Side-chain replacements in a minibinder against an actinomycete helix-turn-helix regulator

A site that mixes exposed nonpolar side chains with carboxylates poses a chemical problem: a binder has to cover the former without cutting the latter off from water or a polar partner. Here the site is a largely helical surface of a helix-turn-helix transcriptional regulator from Actinomycetes, and the binder has 81 residues. All structures and changes in binding are computed by a model that assesses predicted interfaces; none is measured.

Target sequence: MTSVDGVPGGEISPPVEGGRPATVHRLTLEQSIAQSARQMRLARGMTLAELAAKVGISRQMLSKIENAQTSSSLATIDALAKGLEVPVTSLFRAADNETQAVFVKAGQAPETIRRGSNLGHTYQLLGALTGRNSNLEPLLVTLTEDSQVFPLFQHTGTEFVYILEGVMEYQHQDRTYRLEAGDSILFDGEGVHGPANLIETPVRFLSVFAHQDKQLDSFNEPHPHTQTR

Starting binder: MSRAVRDAKELAEEILSGASERQRRRARRFGREYEDDDDVMMIWLLYLGYKYRFDLRRVARRLEERGYELAAELMREFFRQ

Predicted structure:
């Protein structure tokens, strides 16, 4: 997107949704399953009759399912996945084919996600994707001179911090780093970490937390770390 | 409201507890479209498990305890993969 001529970093119209608005059409769950099943059947070169036989239903019933003209039972969904030789999760893919961009206007990010309730601390979530694309958690953190308590954090995953404004000392494990605007630190979140001292306030920084997919159960629970004093 | 619908809504809240408030509102509105059909409500619960992937072992166990054996089996596939 090109900016309006002569306006550096200023008000650029929010991204027009591709110059074509979308009526972003949200499929019903039945429509999503139907679309996924049909796409996968066709990609495998299977006729309706062939898949219906594998599933154990009539050709007419499968046609109704693929056209979202009837609801399906769990048993039918399971049999459909087995007949296509795919995991049942593949039948939900069309429901996840909507646009996966989240726009957050400056100053409008929703509030804290990590119980950062200390005076002088503001945590703002800059966006979240869903499904298996939910591996990044970008936060804008603002620490003011009213900050008197600096919680320590520890978690699985990787964290990237980039300083937008101010100067602070940041702790990771036994080391303390002086971070100024433009500085960054990337670290293993399993090392105890957090801001240690504010030297020039306000300190504003981007914090991006990257989760590991194969630990979804443990990781999707609220983070267990709590402030230690 | 049927028992299956009540159970699906209760278990959905466990899955959604890891989601943002905006995501929870969207998921609940999406689910309200299916409250008339026990099977579709269970498919909706499985979709939420696929999409948000929070607390799935506990949800699968509770599904099994309440007699929803196929739903529990399918939910287990999400964290075995």
């Amino acid at each position: 997107m090109t900016s309006v001529d002569g306006v550096p970093g200023g008000e650029i119209s929010p991204p027009v949704e591709g110059g074509r608005p979308a009526t972003v059409h949200r499929l019903t769950l039945e429509q999503s399953i139907a679309q996924s099943a049909r796409q996968m059947r066709l990609a495998r070169g299977m006729t309706l009759a062939e898949l219906a036989a594998k599933v154990g239903i009539s050709r007419q019933m499968l046609s109704k399912i693929e056209n979202a003209q009837t609801s399906s039972s769990l048993a039918t969904i399971d049999a459909l996945a087995k007949g296509l030789e795919v995991p049942v999760t593949s039948l939900f893919r069309a429901a996840d084919n909507e646009t996966q961009a989240v726009f957050v206007k400056a100053g409008q990010a929703p509030e804290t996600i990590r119980r950062g309730s200390n005076l002088g601390h503001t945590y703002q979530l800059l966006g979240a994707l869903t499904g298996r694309n939910s591996n990044l958690e970008p936060l804008l953190v603002t620490l003011t001179e009213d900050s008197q308590v600096f919680p320590l954090f520890q978690h699985t995953g990787t964290e990237f911090v980039y300083i937008l404004e101010g100067v602070m000392e940041y702790q990771h494990q036994d080391r303390t780093y002086r971070l100024e605007a433009g500085d960054s630190i990337l670290f293993d979140g399993e090392g105890v970490h957090g801001p240690a001292n504010l030297i020039e306030t306000p300190v504003r920084f981007l914090s991006v937390f990257a989760h590991q997919d194969k630990q979804l159960d443990s990781f999707n629970e609220p983070h267990p770390h709590t402030q230690t004093r | 409201m049927s028992r299956a619908v009540r159970d699906a809504k209760e278990l959905a809240e466990e899955i959604l507890s890891g989601a943002s408030e905006r995501q929870r509102r969207r998921a609940r509105r999406f689910g309200r479209e299916y409250e008339d059909d026990d099977d579709v409500m269970m498919i909706w619960l499985l979709y939420l498990g696929y999409k948000y992937r929070f607390d799935l072992r506990r949800v699968a166990r509770r599904l099994e305890e309440r007699g929803y054996e196929l739903a529990a089996e399918l939910m287990r596939e999400f964290f075995r993969q």

In the starting design, binder helix 3 lays I43, L46, Y47 and Y50 across a patch that includes target L29, L74, I77 and F92, with further contacts from helices 2, 4 and 5. Each candidate makes one replacement in the current lead, the best design to that point, and is compared with it.

With V40->S, the modelled interface improves over the start. The valine, in binder helix 3, only grazes target L29, E30 and S71, and serine keeps just the faint contact with S71. The binder shifts, bringing its L74 against target V88, while its R26 and K51 lose their salt bridges to target E98 and its Y52 leaves target T130. These contacts do not readily explain the gain, although removing a beta-branched residue may suit the helix. This candidate becomes the current lead.

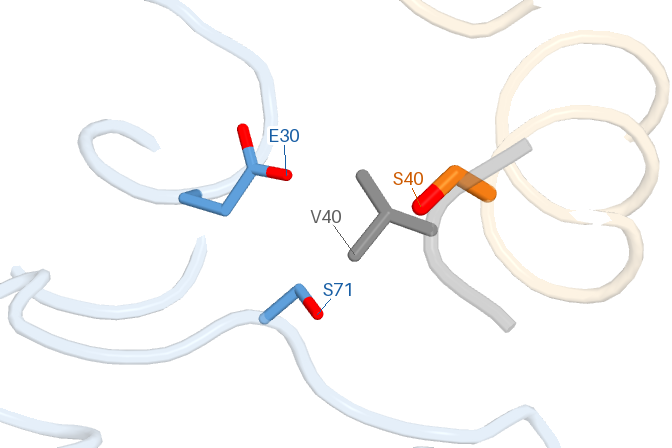
V40->S is shown beside target E30 and S71, with the old side chain gray, the new one orange and target residues blue. Dashes in these pictures mark polar contacts in a single prediction; only those that persist from model to model count as bonds in the text.

F54->R leaves predicted binding about the same. Neither the aromatic ring nor the cation makes a lasting target contact from this binder loop, which may be why so large a chemical change matters little even though the pose moves. The current lead keeps F54.

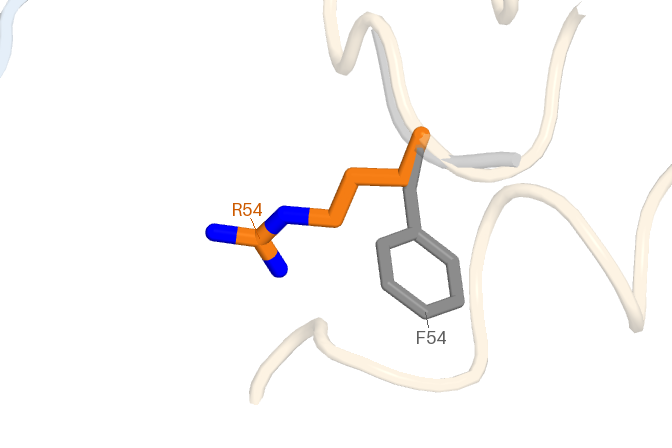
F54->R is shown with the old binder laid onto the new pose and no target residue near enough to draw.

The R62->Y candidate comes out level in the prediction and is set aside. Position 62, in binder helix 4, has no steady partner on the target with either side chain. The pose adjusts and binder R26 regains its salt bridge to target E98, without evident benefit.

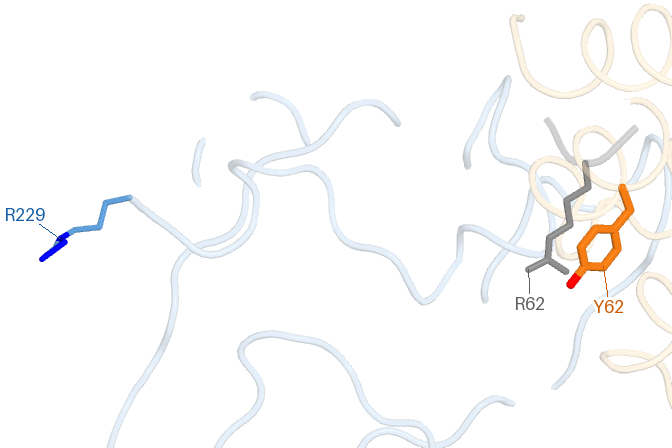
R62->Y is shown with target R229.

L74->H, in binder helix 5, is predicted to diminish binding. The leucine rests against target D78 and V88; histidine touches both and adds a hydrogen bond to D78. As the pose changes, binder I43 loses its packing with target I77, though binder E77 also escapes the like charge of target D78. The new hydrogen bond apparently cannot make up for putting a polar ring where an aliphatic side chain fits. Leucine stays.

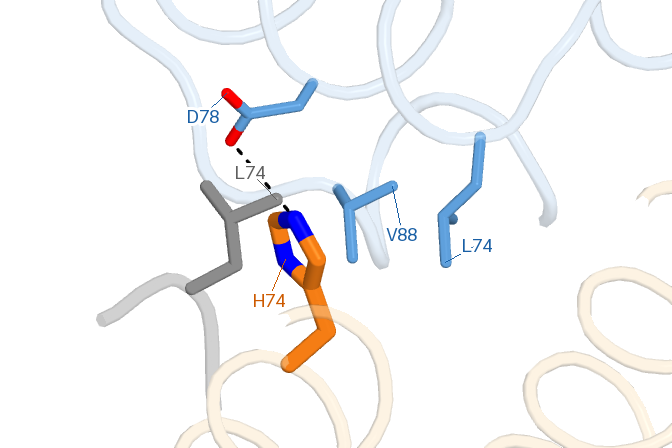
Binder L74->H is shown among target L74, D78 and V88.

R61->A makes no appreciable difference to the modelled interaction. Neither residue engages the target from this position in helix 4. In the shifted pose, binder R26 and K51 both pair with target E98, and the flat outcome suggests that these salt bridges add little. The replacement is not carried forward.

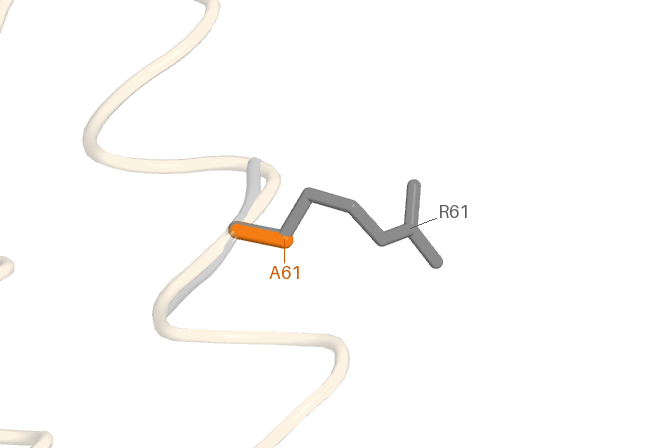
R61->A is shown with the old binder superposed on the new pose and no target residue in drawing range.

With E33->R, the design is more likely to bind, by the model. The glutamate in binder helix 2 has no consistent contact, whereas arginine brushes target T28. The binder resettles so that its F30 also meets T28 and its Y34 forms a hydrogen bond to target E30, while its L74 parts from target V88. The benefit plausibly comes from this closer seating of helix 2 more than from the arginine's own light contact. R33 joins S40 in the current lead.

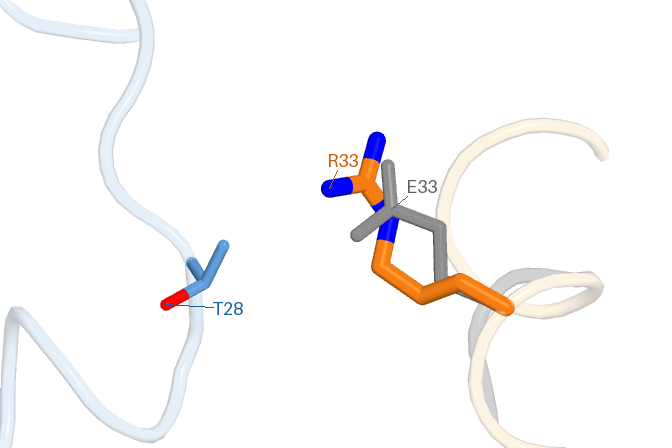
E33->R is shown beside target T28, with the old binder laid onto the new pose.

Y47->F has essentially no effect on predicted binding. In helix 3, the tyrosine lies against target L29, F92 and A95, and phenylalanine keeps all three while also reaching D96. The hydroxyl therefore seems dispensable so long as the ring is present. The current lead retains tyrosine.

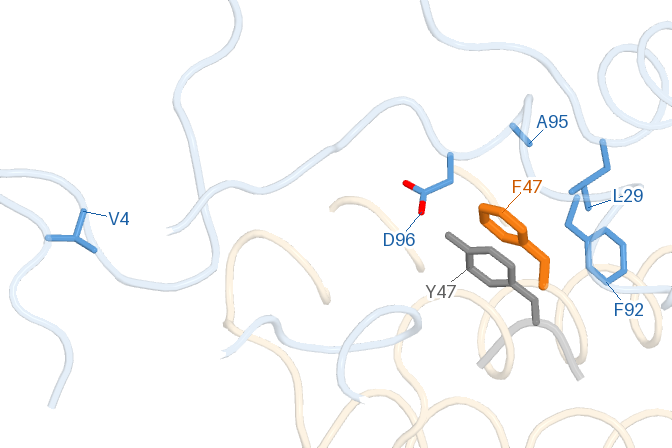
Y47->F is shown with target V4, L29, F92, A95 and D96.

R57->D comes out neither ahead nor behind in the prediction. The arginine, in binder helix 4, touches target R115, which puts two positive charges close together; aspartate makes no persistent contact in the altered pose. Lost packing and relieved repulsion may cancel, or both may be minor. R57 remains.

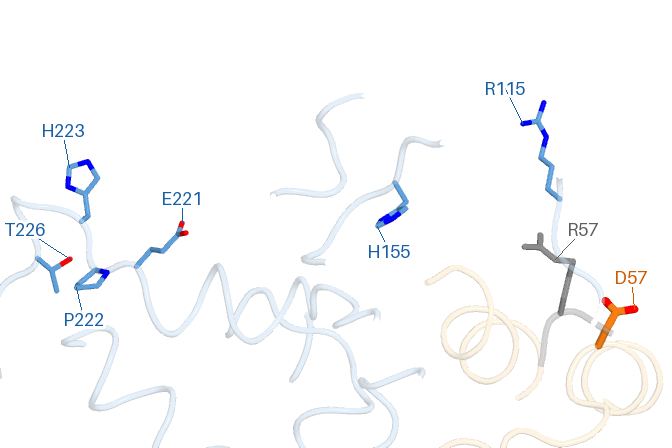
R57->D is shown with nearby target residues including R115, H155 and E221.

After R53->S, the modelled interface is about as good as before. This binder loop arginine only skims target T89, and serine gives up even that as the pose moves. So marginal a contact probably contributes little, and the current lead is unchanged.

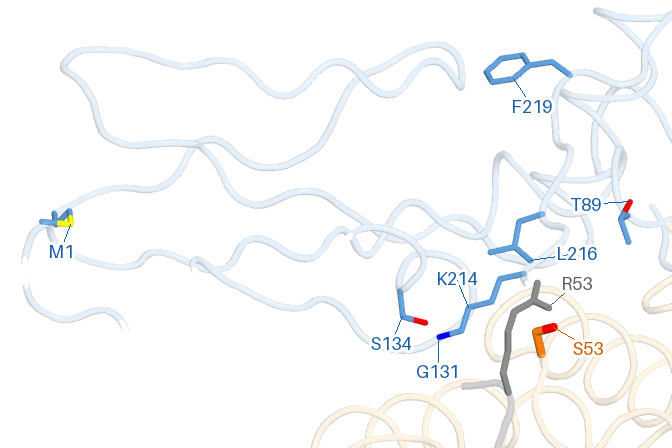
R53->S is shown with target residues including T89, G131 and L216.

F54->Y leaves the design about as likely to bind, by the model, and is not adopted. The pose changes, but the added hydroxyl finds no regular partner on the target. Phenylalanine, arginine and tyrosine all behave alike here, as expected of a loop position outside the working interface.

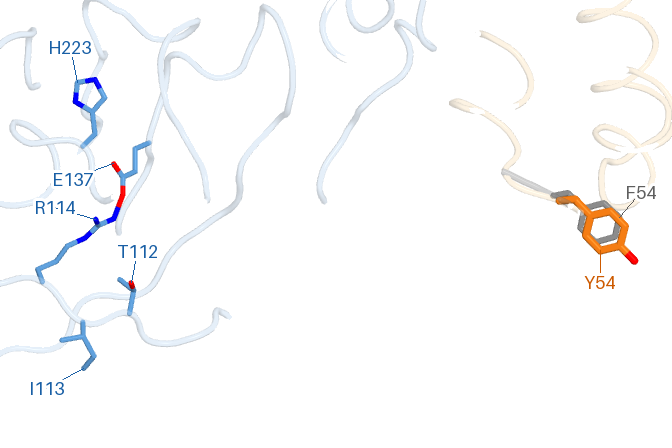
F54->Y is shown with target T112, I113, R114, E137 and H223.

With Y47->A, the modelled interaction gets weaker. Where the ring spans target L29, F92 and A95, the methyl group reaches only F92. The binder moves, its L74 and E77 meeting target V88 and its F78 meeting F92, while its K51 loses a salt bridge to target D96. Since phenylalanine is tolerated, the likely cause is the missing ring and the nonpolar surface it covers. Y47 is kept.

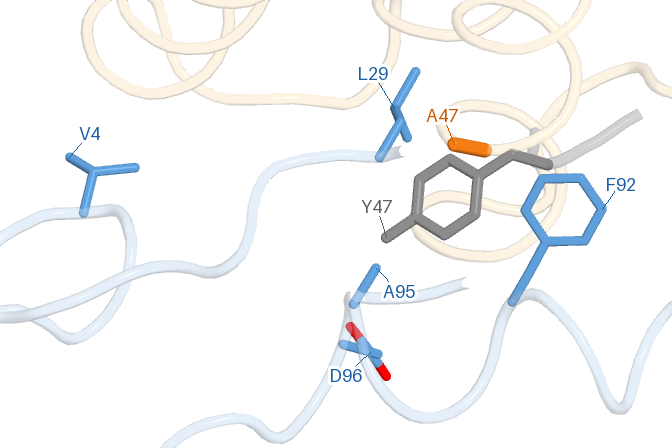
Y47->A is shown with target V4, L29, F92, A95 and D96.

S40->M is predicted to boost binding. Serine hardly reaches target S71, but methionine nestles against L29, E30 and S71. With the accompanying shift, binder R33 packs against target T28 and binder Y34 against target E30. A long, flexible side chain seems able to fill a space that valine only borders and, like serine, it has no beta branch to strain the helix. The current lead now carries R33 and M40.

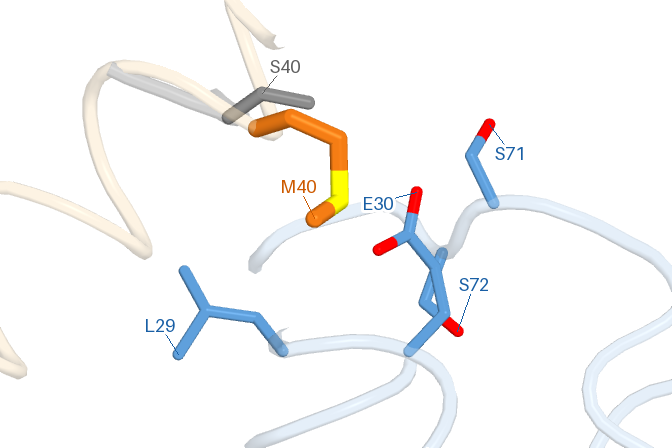
S40->M is shown with target L29, E30, S71 and S72.

R80->F produces no clear change in the prediction. Position 80, in binder helix 5, holds no stable contact with the target as either residue. Neighbouring binder Q81 comes to rest on target P87, but the candidate does not displace the current lead.

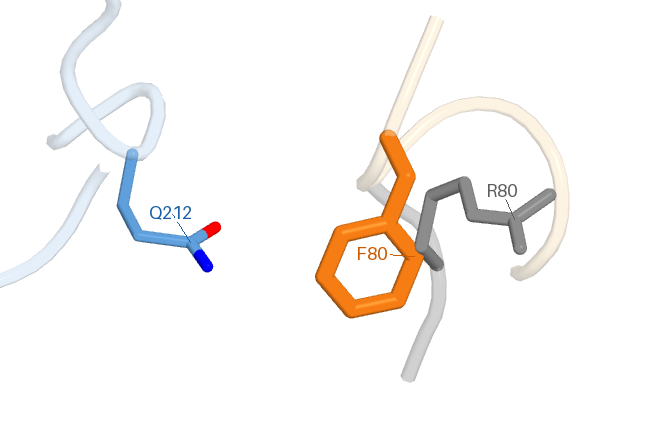
R80->F is shown with target Q212, the old binder being overlaid on the new pose.

With binder L74->A, the modelled interface deteriorates sharply. In the current lead this leucine sits against target L74 and D78. Alanine reaches neither, and binder F78 also loses contact with target V88. Taken with the histidine result, this suggests that the position needs both nonpolar character and enough length to hold helix 5 against the target. The replacement is dropped.

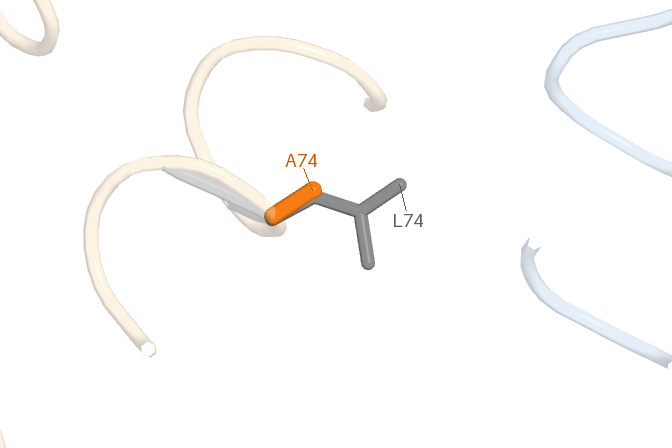
Binder L74->A is shown with the old binder laid onto the new pose and no target residue close enough to appear.

The Y34->E candidate comes out behind in the prediction. From helix 2, the tyrosine packs against target L29 and E30 and forms hydrogen bonds to E30 and to the backbone of L29. Glutamate forfeits all of this and sets a negative charge beside E30, which probably accounts for the loss. New contacts of binder I43 with target L29 and binder Y52 with target T130 do not compensate, so Y34 stays.

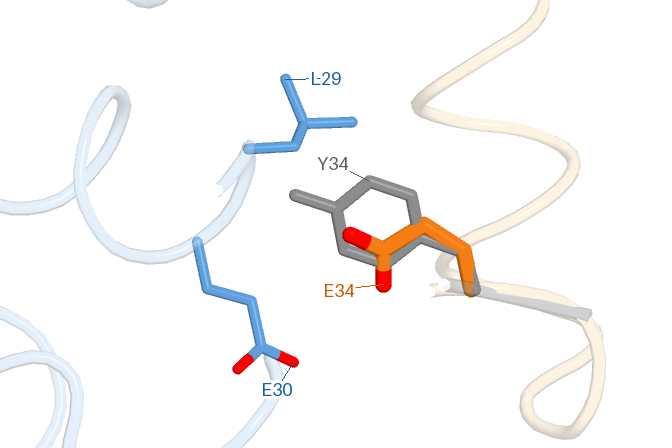
Y34->E is shown beside target L29 and E30, with the old binder superposed on the new pose.

R80->N leaves the modelled interaction much as it is. Asparagine, like arginine and phenylalanine, finds no lasting target partner here, although binder Q81 gains a hydrogen bond to target T89. The position appears indifferent to these quite different chemistries, and R80 is retained.

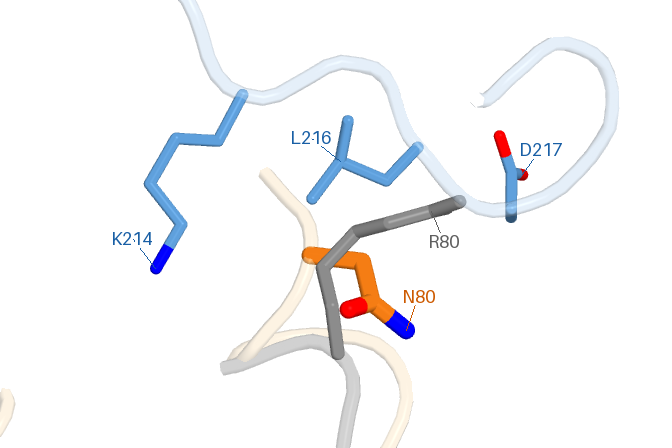
R80->N is shown with target K214, L216 and D217, the old binder being laid onto the new pose.

Y34->W makes the design far less likely to bind, by the model. Tryptophan preserves the packing with target L29 and E30 and a hydrogen bond to E30, but lacks the bond to the L29 backbone. Both replacements at position 34 lose that bond, which suggests that it matters. The contacts do not explain why tryptophan costs more than glutamate, though the bulkier indole may fit poorly. The current lead keeps its tyrosine.

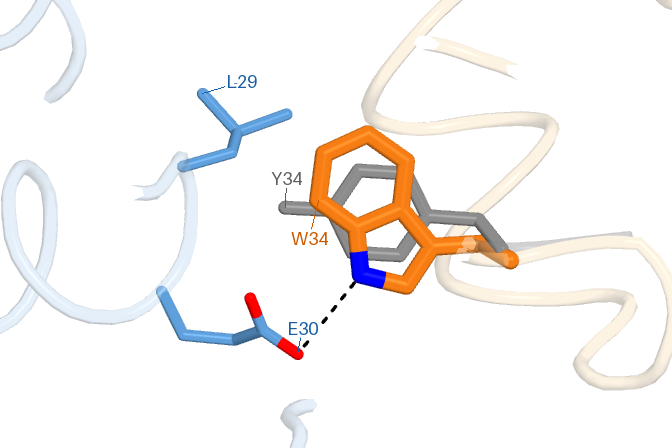
Y34->W is shown beside target L29 and E30, with the old binder overlaid on the new pose.

With F78->V, the modelled interaction gets stronger. The phenylalanine in binder helix 5 contacts target V88 and T89; valine keeps only T89, and binder Q81 settles against target P87. That Q81 contact also appears with R80->F, to no advantage, so it is unlikely to be the whole explanation. The smaller side chain may let the end of the helix sit more comfortably. This replacement is carried forward.

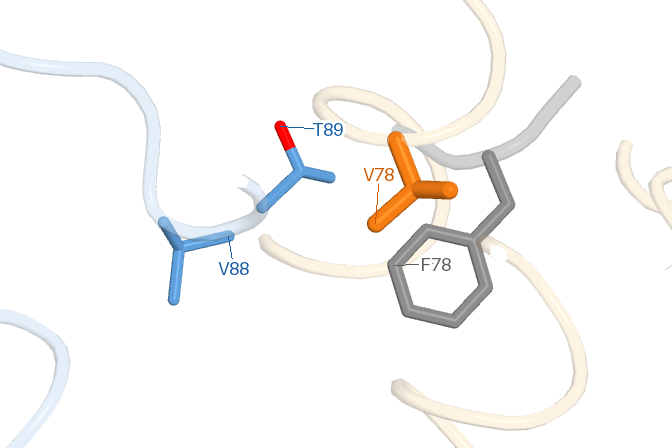
F78->V is shown with target V88 and T89.

The best design overall is E33->R/V40->M/F78->V relative to the start. It comes out far ahead of the starting binder in the prediction, and its interface is modelled with confidence.

Final binder: MSRAVRDAKELAEEILSGASERQRRRARRFGRRYEDDDDMMMIWLLYLGYKYRFDLRRVARRLEERGYELAAELMREVFRQ

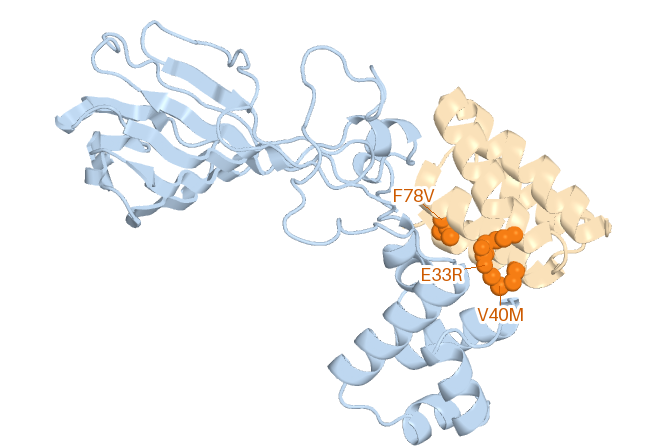
The whole final complex is shown with the target pale blue, the binder pale orange and the side chains that differ from the start as orange spheres.

For this target, the predictions favor a largely nonpolar helix 3 face, in which binder M42, I43, L46, Y47 and Y50 together cover target L29, L74, I77 and F92. Of these only position 47 is varied, and it does best with an aromatic ring, with or without a hydroxyl. Around target T28, L29 and E30, the preferred binder residues are a long, flexible methionine at 40, arginine over glutamate at 33, and a tyrosine at 34 that both packs and forms a hydrogen bond to the target backbone. On binder helix 5, the model favors leucine at 74 and the compact valine over phenylalanine at 78.

The replacements tried at binder positions 53, 54, 57, 61, 62 and 80 make little predicted difference, and regained salt bridges to target E98 bring no evident advantage. What the predictions disfavor is cutting binder position 47 or 74 back to alanine, putting a polar histidine at 74, or exchanging the tyrosine at 34 for an acid or a bulkier ring.